# Nanobody mutations against a starfish L-dopachrome isomerase

This site on L-dopachrome isomerase from starfish (Asteroidea) posed a problem of mixed chemistry. Prolines and glycines at a helix end and in neighboring loops offered shallow surfaces to pack against, while charged side chains nearby needed water or a polar partner. Every structure and outcome here was computed, and none was measured.

Target sequence: MPMLEINTNLKEEDIQPDFLVTTSKLFQEAIGKPMEYISVHLRPDQLMAFGGTNEPCAFVNVVSAGKISPEENIKYTKLITQIMGKLGVPPDRMYIIFHDIPRDNLGFKGSILSDLVAKK

Starting nanobody: QVQLVESGGGLVQAGGSLRLSCAASGFTEGMIRIRWYRQAPGKEREWVAAIIIRGGSTYYADSVKGRFTISRDNAKNTVYLQMNSLKPEDTAVYYCNVYTVFSDASQAEYWGQGTQVTVSA

In silico complex, binder last:
């Protein structure tokens, strides 16, 4: 159940109108989950610094129940680096954090995910 | 061939103004971000200002906020740094820097040769 959260001090006007749709497609292809489970959240205009300056920067969270591993995270890092680079955030001005969460710690469709998976 | 040429430097008295230009040519991909850096003798290069090309948003180091303005000519690949209320501490070589990302996700940064700004007391 993948979520991509992008926090940046880039202003909303610097972000293309189709960013959320385009990014959802790219993230879905990388993580290999159906589009109906993909969630992308962009937080522009944030009060942020990196390396002691307010030059464009980002903080990115990737959250999933599964599909988080060193090999897979390399792929996600390359994708997110490309996406943010095209917006104007270079690789050395962002952190990406990968959160592998237990299925008991994710709610979806009114249940916890472990119960949803068990019913199949 | 990519080229960045800075101009507009010179000698000015404290409280004066200068306008730096950075003329960019030879880019096959669009420029994404343009920055000004400066380096004073015996000091490390420091970031001064940035502009994001797509939306035109500008960013400034605290030491120059309210005195310097970065801008771009929409009709040209030229970026300006308007420097007002200049101080002796602004004395440095000023460098233009361009950041771009190619379609294969590779990135590049390009630097100009620099232009000298000297602010006398």
């Amino acid at each position: 159940m993948p979520m991509l959260e992008i926090n940046t001090n880039l202003k909303e006007e610097d972000i293309q109108p189709d960013f959320l749709v385009t990014t959802s497609k790219l993230f879905q292809e990388a993580i290999g989950k159906p589009m109906e489970y993909i969630s992308v959240h962009l937080r522009p205009d944030q009060l942020m610094a990196f390396g002691g300056t307010n030059e464009p920067c980002a903080f990115v969270n990737v959250v999933s129940a599964g599909k988080i591993s060193p090999e897979e995270n390399i792929k996600y890092t390359k994708l997110i680096t490309q996406i943010m680079g095209k917006l104007g955030v270079p690789p050395d001005r962002m952190y990406i954090i990968f959160h592998d969460i237990p299925r008991d710690n994710l709610g979806f469709k009114g249940s916890i995910l472990s119960d949803l998976v068990a019913k199949k | 061939q990519v080229q960045l040429v800075e101009s507009g430097g010179g000698l000015v008295q404290a409280g004066g103004s200068l306008r730096l230009s950075c003329a960019a040519s030879g880019f096959t991909e669009g420029m994404i971000r343009i920055r000004w850096y400066r380096q004073a003798p015996g000091k490390e290069r420091e970031w001064v200002a940035a502009i994001i090309i797509r939306g035109g948003s500008t960013y400034y180091a605290d030491s120059v906020k309210g005195r310097f303005t970065i801008s771009r000519d929409n009709a040209k690949n030229t970026v300006y740094l308007q420097m007002n209320s200049l101080k002796p501490e602004d004395t440095a070589v000023y460098y233009c820097n361009v950041y771009t990302v190619f379609s294969d996700a590779s990135q590049a940064e390009y630097w100009g040769q620099g232009t000298q700004v000297t602010v006398s007391a």

Residues are numbered sequentially along each chain, not by an antibody scheme, and all mutations were in the nanobody. At the start, its CDR1 and CDR3 lay against the target's Gln82–Pro91 stretch, CDR2 met target Leu10–Gln16 and Pro56, and Arg35 formed a salt bridge with target Glu55. Each step was built on the running best and compared with it.

## Arg33→Gln + Arg35→His + Gly56→Arg

Arg33→Gln + Arg35→His + Gly56→Arg ranked far worse, with no reliable binding pose. Arg33 had hydrogen-bonded to the backbone of target Gly88 and rested on Pro90, while Gly56 had only grazed target Asp14. Histidine is shorter than arginine and mostly neutral, so losing the bridge from position 35 to target Glu55 was one plausible cause.

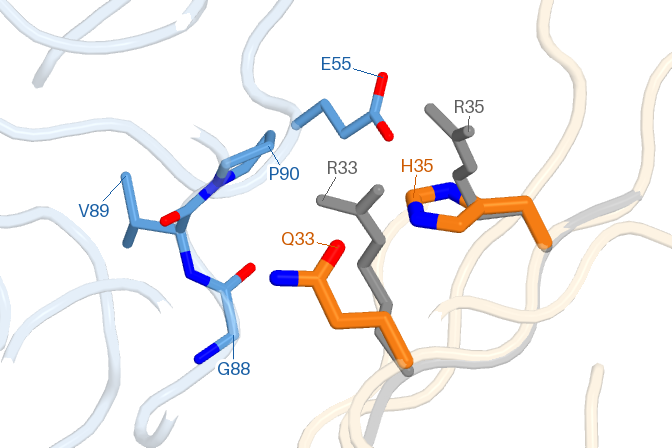
Arg33→Gln + Arg35→His laid onto the earlier pose near target Glu55, Gly88 and Pro90, with old side chains gray, new ones orange and target residues blue. Dashes in these pictures mark polar contacts in a single prediction; a bond that most other predictions lack is treated as absent in the text.

## Arg35→His + Ser57→Tyr + Tyr99→Ile

Arg35→His + Ser57→Tyr + Tyr99→Ile scored far below the starting design and could not be placed with confidence. Besides the salt bridge, it put at risk Ser57's hydrogen bond to target Asp14 and Tyr99's packing across target Gly85, Gly88 and Pro90. Any of these could have mattered.

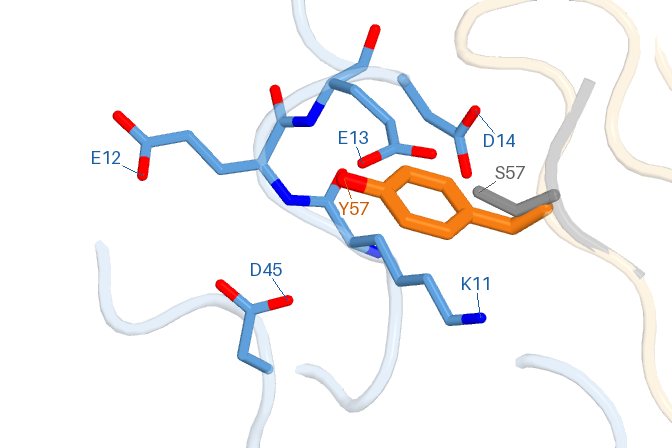
Ser57→Tyr laid onto the earlier pose beside target Lys11, Glu13 and Asp14.

## Ser57→Asn + Tyr59→Glu + Tyr99→Thr

Ser57→Asn + Tyr59→Glu + Tyr99→Thr was predicted to impair binding severely. Although Arg35 remained, the pose was again uncertain. Ser57 had bonded to target Asp14, and the tyrosines had covered target Pro56 and Pro90. Aromatic faces stack well on proline rings, which glutamate and threonine probably could not reproduce.

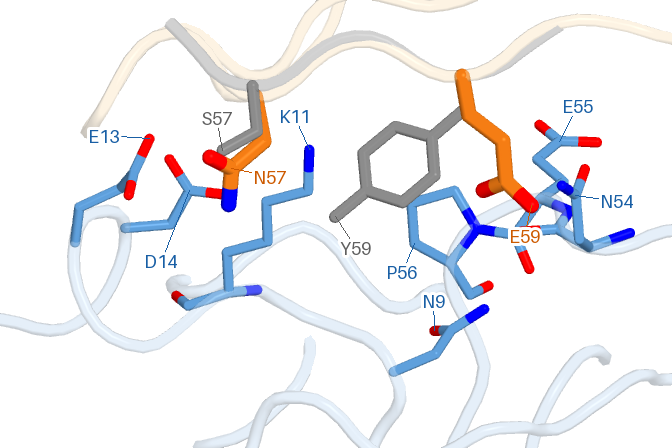
Ser57→Asn + Tyr59→Glu laid onto the earlier pose near target Lys11, Asp14 and Pro56.

## Arg33→Leu + Gln107→Asn

Arg33→Leu + Gln107→Asn ranked far better and became the running best. Leu33 gave up arginine's hydrogen bond to target Gly88 but lay against Pro56 as well as Pro90. Asn107 met target Pro91, as glutamine had. Nearby, Ile52 reached target Gly88 and Tyr99 shifted from Gly88 toward Pro91. Gly55 lost its backbone bond to target Asp14, and Glu109 approached the like-charged target Asp92.

A nonpolar side chain between prolines avoids the cost of burying a charge, which may explain the gain, though leucine was not tested alone.

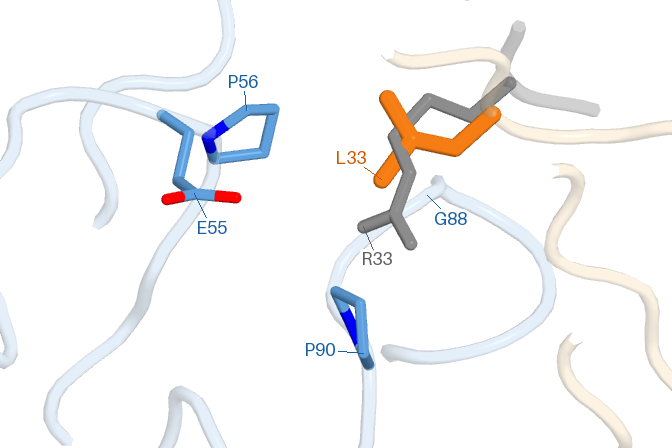
Arg33→Leu among target Glu55, Pro56, Gly88 and Pro90.

## Glu29→Lys + Ala105→Leu + Asn107→Gln

Glu29→Lys + Ala105→Leu + Asn107→Gln scored about level with the running best and was not kept. Neither residue at position 29 made lasting contact. Leu105 reached target Lys86 in addition to Gln82, and Gln107 added a bond to the backbone of target Thr81. Restoring glutamine at no evident cost pointed to Leu33 as the source of the previous gain.

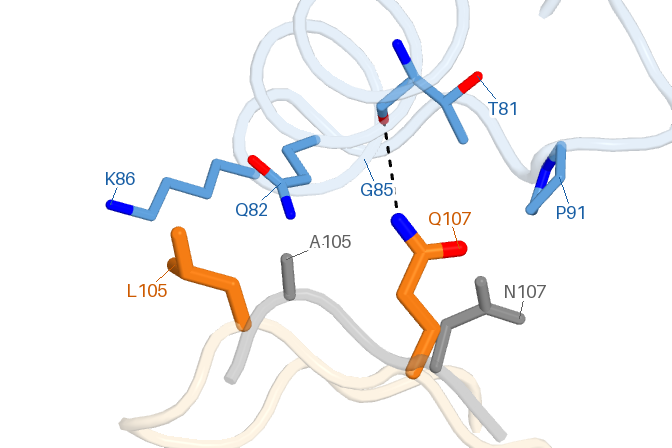
Ala105→Leu + Asn107→Gln near target Thr81, Gln82, Lys86 and Pro91.

## Ile32→Thr + Arg54→Ile + Tyr59→Ser

Ile32→Thr + Arg54→Ile + Tyr59→Ser was far inferior by the score. Thr32 stayed on target Lys86 and added a bond to the Gly85 backbone. However, Ile54 only brushed target Gln16, where arginine had lain, and Ser59 scarcely reached target Pro56. The loss of CDR2 packing probably outweighed the new bond.

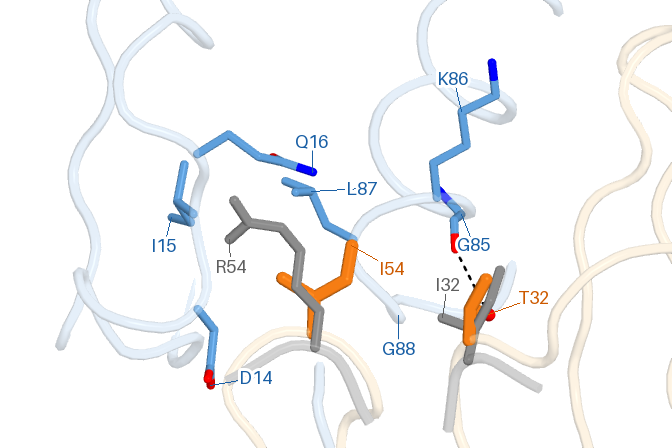
Ile32→Thr + Arg54→Ile near target Asp14, Gln16, Gly85 and Lys86.

## Ile32→Tyr + Leu33→Glu + Ala50→Gln

Ile32→Tyr + Leu33→Glu + Ala50→Gln ranked far worse, and no dependable pose emerged. Glutamate put a charge where leucine had sat between target Pro56 and Pro90, a likely penalty. Larger side chains at position 32, beside target Lys86, and position 50, just off Pro56, may also have crowded the interface.

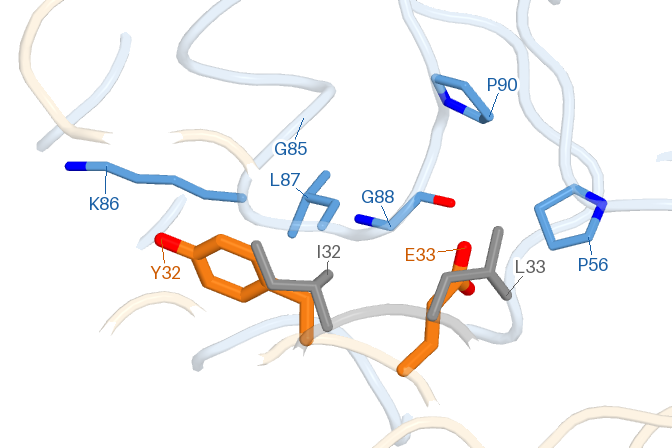
Ile32→Tyr + Leu33→Glu near target Pro56, Lys86, Gly88 and Pro90.

## Ala105→Tyr

Ala105→Tyr left the ranking essentially unchanged and was not carried forward. Like leucine before it, tyrosine extended alanine's contact with target Gln82 to Lys86. Packing against these flexible polar side chains apparently offered little.

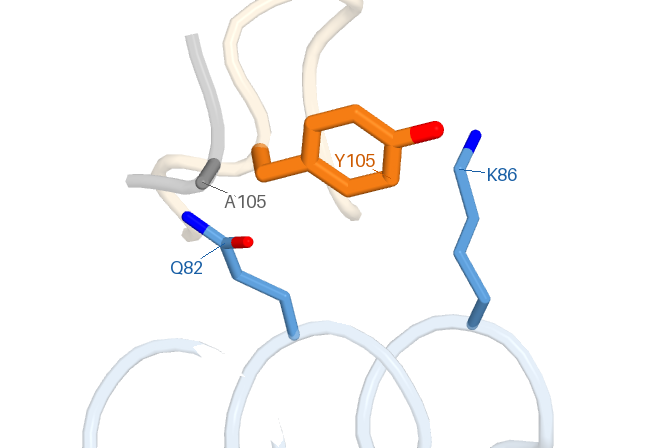
Ala105→Tyr beside target Gln82 and Lys86.

## Leu33→Gly + Gly56→Asn + Asn107→Tyr

Leu33→Gly + Gly56→Asn + Asn107→Tyr was predicted to destabilize the complex greatly. Gly33 lost the packing on target Pro56 and Pro90, Asn56 found no stable partner, and Tyr107 stayed on target Pro91. Trp47 and Ile52 also lost touch with target Thr53 and Leu10, respectively. Despite new contacts elsewhere, the gap left by leucine was a likely cause.

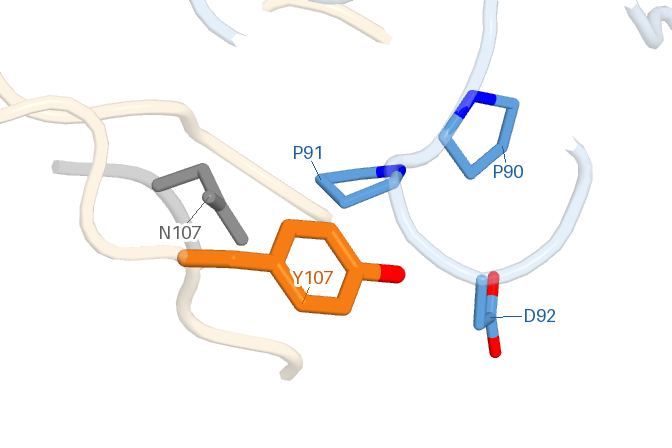
Asn107→Tyr beside target Pro90, Pro91 and Asp92.

## Arg35→Trp + Ser57→Leu

Arg35→Trp + Ser57→Leu scored far below the running best, with an uncertain pose. Neither new side chain could replace the polar links to target Glu55 and Asp14. Removing Arg35 also took a positive charge away from target Arg93, but leaving the acids unpaired probably cost more.

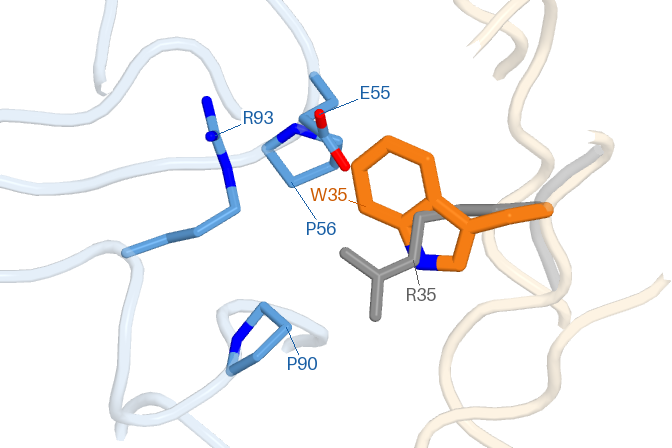
Arg35→Trp laid onto the earlier pose near target Glu55, Pro56, Pro90 and Arg93.

## Glu29→Phe + Ile32→Pro + Ala105→Gly

Glu29→Phe + Ile32→Pro + Ala105→Gly was superior by the score and became the running best. Position 32 moved from target Lys86 to Gly88, which Leu33 now also touched, and Tyr59 gained a bond to the backbone of target Asn9. Phe29 had no consistent contact, and Gly105 retained only a light touch on target Gln82. Proline may have stiffened CDR1 in a suitable shape, but its contribution was not isolated.

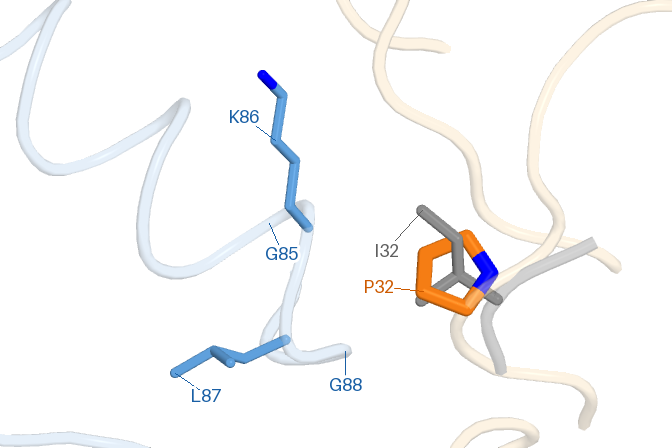
Ile32→Pro beside target Gly85, Lys86, Leu87 and Gly88.

## Leu33→Arg + Arg54→Glu + Glu109→Asp

Leu33→Arg + Arg54→Glu + Glu109→Asp ranked far worse and gave no trustworthy pose. Arginine returned a charge to the patch formed by target Pro56, Gly88 and Pro90. Glu54 could not donate Arg54's hydrogen bond to the backbone of target Asp14, and may have been repelled by that acid. Asp109 preserved the negative charge previously near target Asp92.

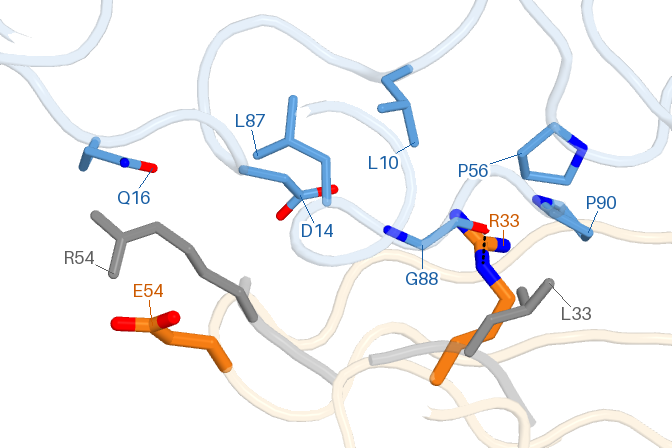
Leu33→Arg + Arg54→Glu near target Asp14, Gln16, Pro56 and Pro90.

## Pro32→Gly + Ala50→Pro + Asn107→Asp

Pro32→Gly + Ala50→Pro + Asn107→Asp was predicted to impair binding substantially. Pro50 met target Pro56 more fully than alanine had, but Gly32 and Asp107 only skimmed target Gly88 and Pro91, respectively. A looser CDR1 or a strained backbone at position 50 could have contributed.

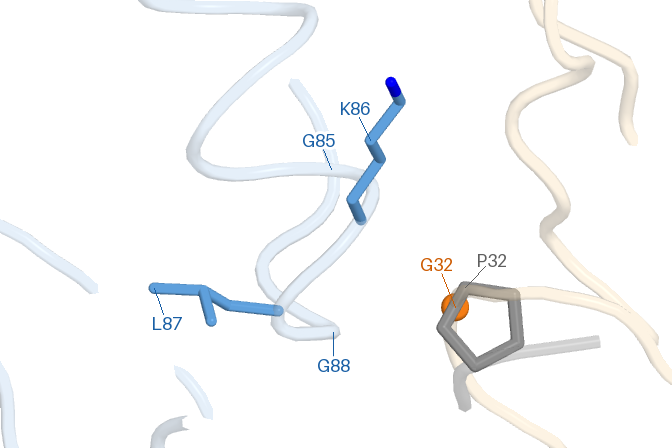
Pro32→Gly beside target Gly85, Lys86, Leu87 and Gly88.

## Ser57→Asn + Gly105→Pro

Ser57→Asn + Gly105→Pro scored below the running best. Asn57 kept the bond to target Asp14, added one to Glu13 and lay against Lys11. Pro105 settled on target Thr81, while Asn107 left target Pro91. Proline may have distorted CDR3, as the richer contacts at position 57 did not explain the decline.

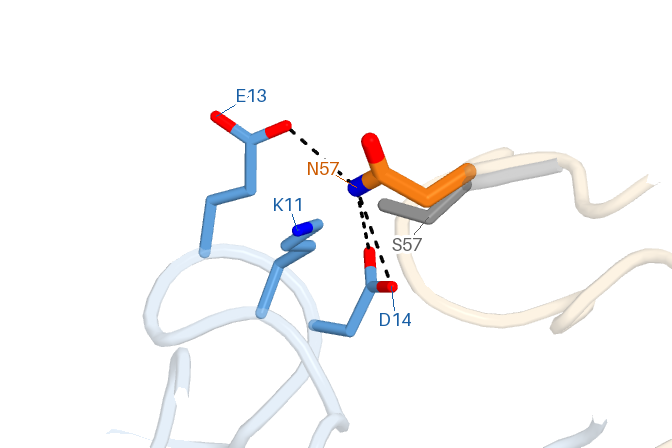
Ser57→Asn beside target Lys11, Glu13 and Asp14.

## Pro32→Ser + Ile52→Trp + Arg54→Ala

Pro32→Ser + Ile52→Trp + Arg54→Ala proved far inferior by the score. Ser32 lost target Gly88, and Ala54 lost target Asp14 and Gln16. Trp52 exchanged target Leu10 and Pro56 for Lys86 and Leu87, suggesting that it was too bulky for isoleucine's niche. Tyr59's bond to target Asn9 also disappeared.

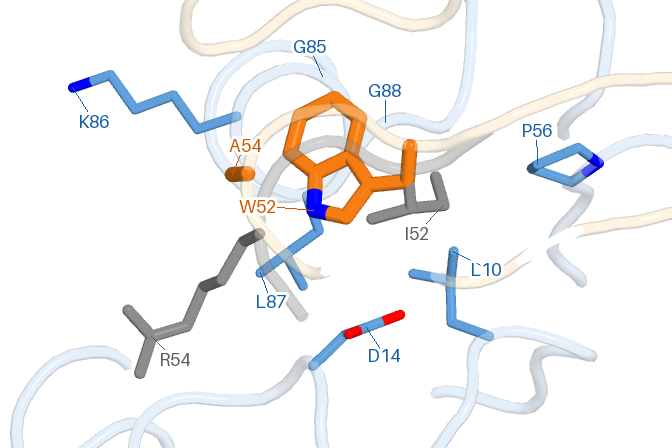
Ile52→Trp + Arg54→Ala near target Leu10, Asp14, Pro56 and Lys86.

## Tyr99→Phe

Tyr99→Phe was predicted to improve binding and became the running best. Both rings lay on target Gly85, Pro90 and Pro91, so the contacts alone did not explain the gain. Tyrosine's hydroxyl had shown no hydrogen bond to the target, and removing it may have avoided burying an unpaired polar group.

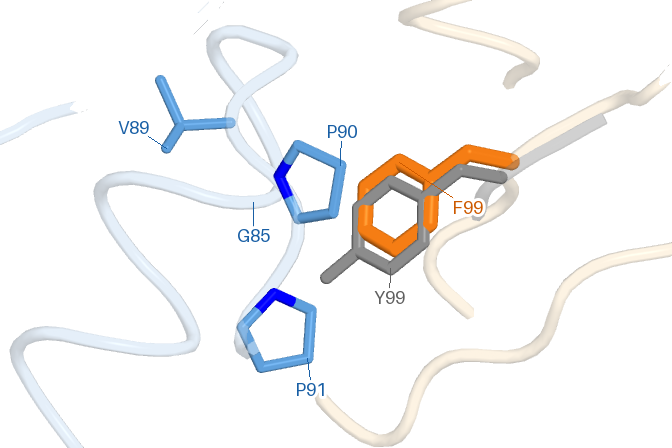
Tyr99→Phe beside target Gly85, Val89, Pro90 and Pro91.

## Leu33→Val + Tyr59→Asp

Leu33→Val + Tyr59→Asp ranked far worse, leaving the pose in doubt. Valine, though nonpolar, may have been too short to span target Pro56 and Pro90. Aspartate removed both the ring on Pro56 and the hydroxyl that could bond to target Asn9. The two effects could not be separated.

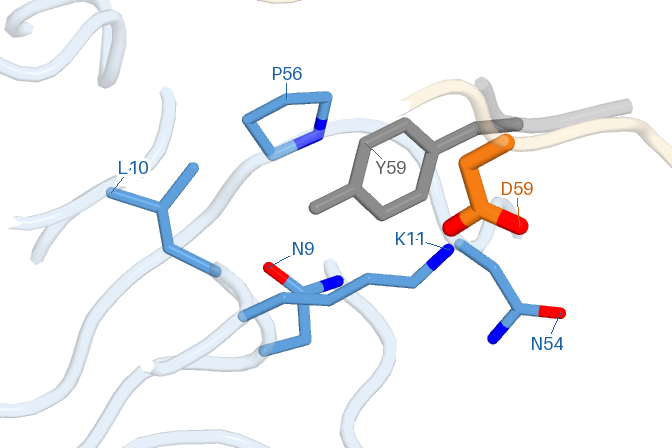
Tyr59→Asp near target Asn9, Lys11, Asn54 and Pro56.

## The resulting design and what the site favored

The best design overall carried Glu29→Phe + Ile32→Pro + Arg33→Leu + Tyr99→Phe + Ala105→Gly + Gln107→Asn. It ranked far better than the start and had a confidently predicted interface.

Final nanobody: QVQLVESGGGLVQAGGSLRLSCAASGFTFGMPLIRWYRQAPGKEREWVAAIIIRGGSTYYADSVKGRFTISRDNAKNTVYLQMNSLKPEDTAVYYCNVFTVFSDGSNAEYWGQGTQVTVSA

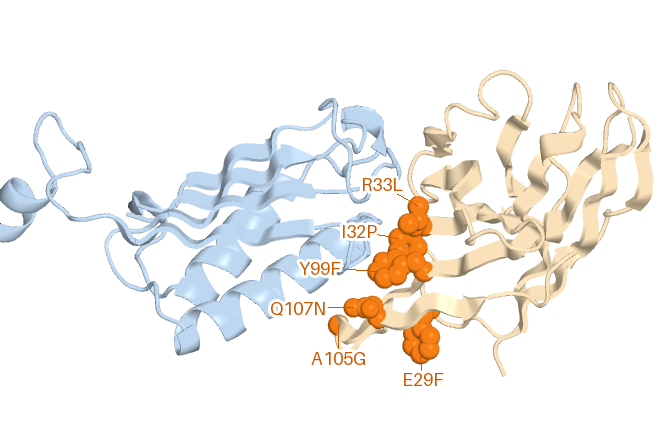
The whole final complex, with the target pale blue, the nanobody pale orange and side chains that differ from the start as orange spheres.

The predictions favored a nonpolar center: Leu33 across target Pro56, Gly88 and Pro90, Phe99 over Gly85, Pro90 and Pro91, and compact Pro32 and Ile52 beside Gly88. Framework Trp47 covered target Thr53–Glu55. Around this center they favored matched polar partners, with Arg35 and Tyr37 on target Glu55, Arg54 and Ser57 on Asp14, and Tyr59 bonding to Asn9 while covering Pro56.

Because most mutations came in groups, the warnings were tentative. The predictions disfavored designs that put charge or a smaller side chain at position 33, removed the arginine at 35 or 54, or dropped the aromatic ring at 59 or 99. Extra bulk at position 105 brought more contact but no predicted benefit.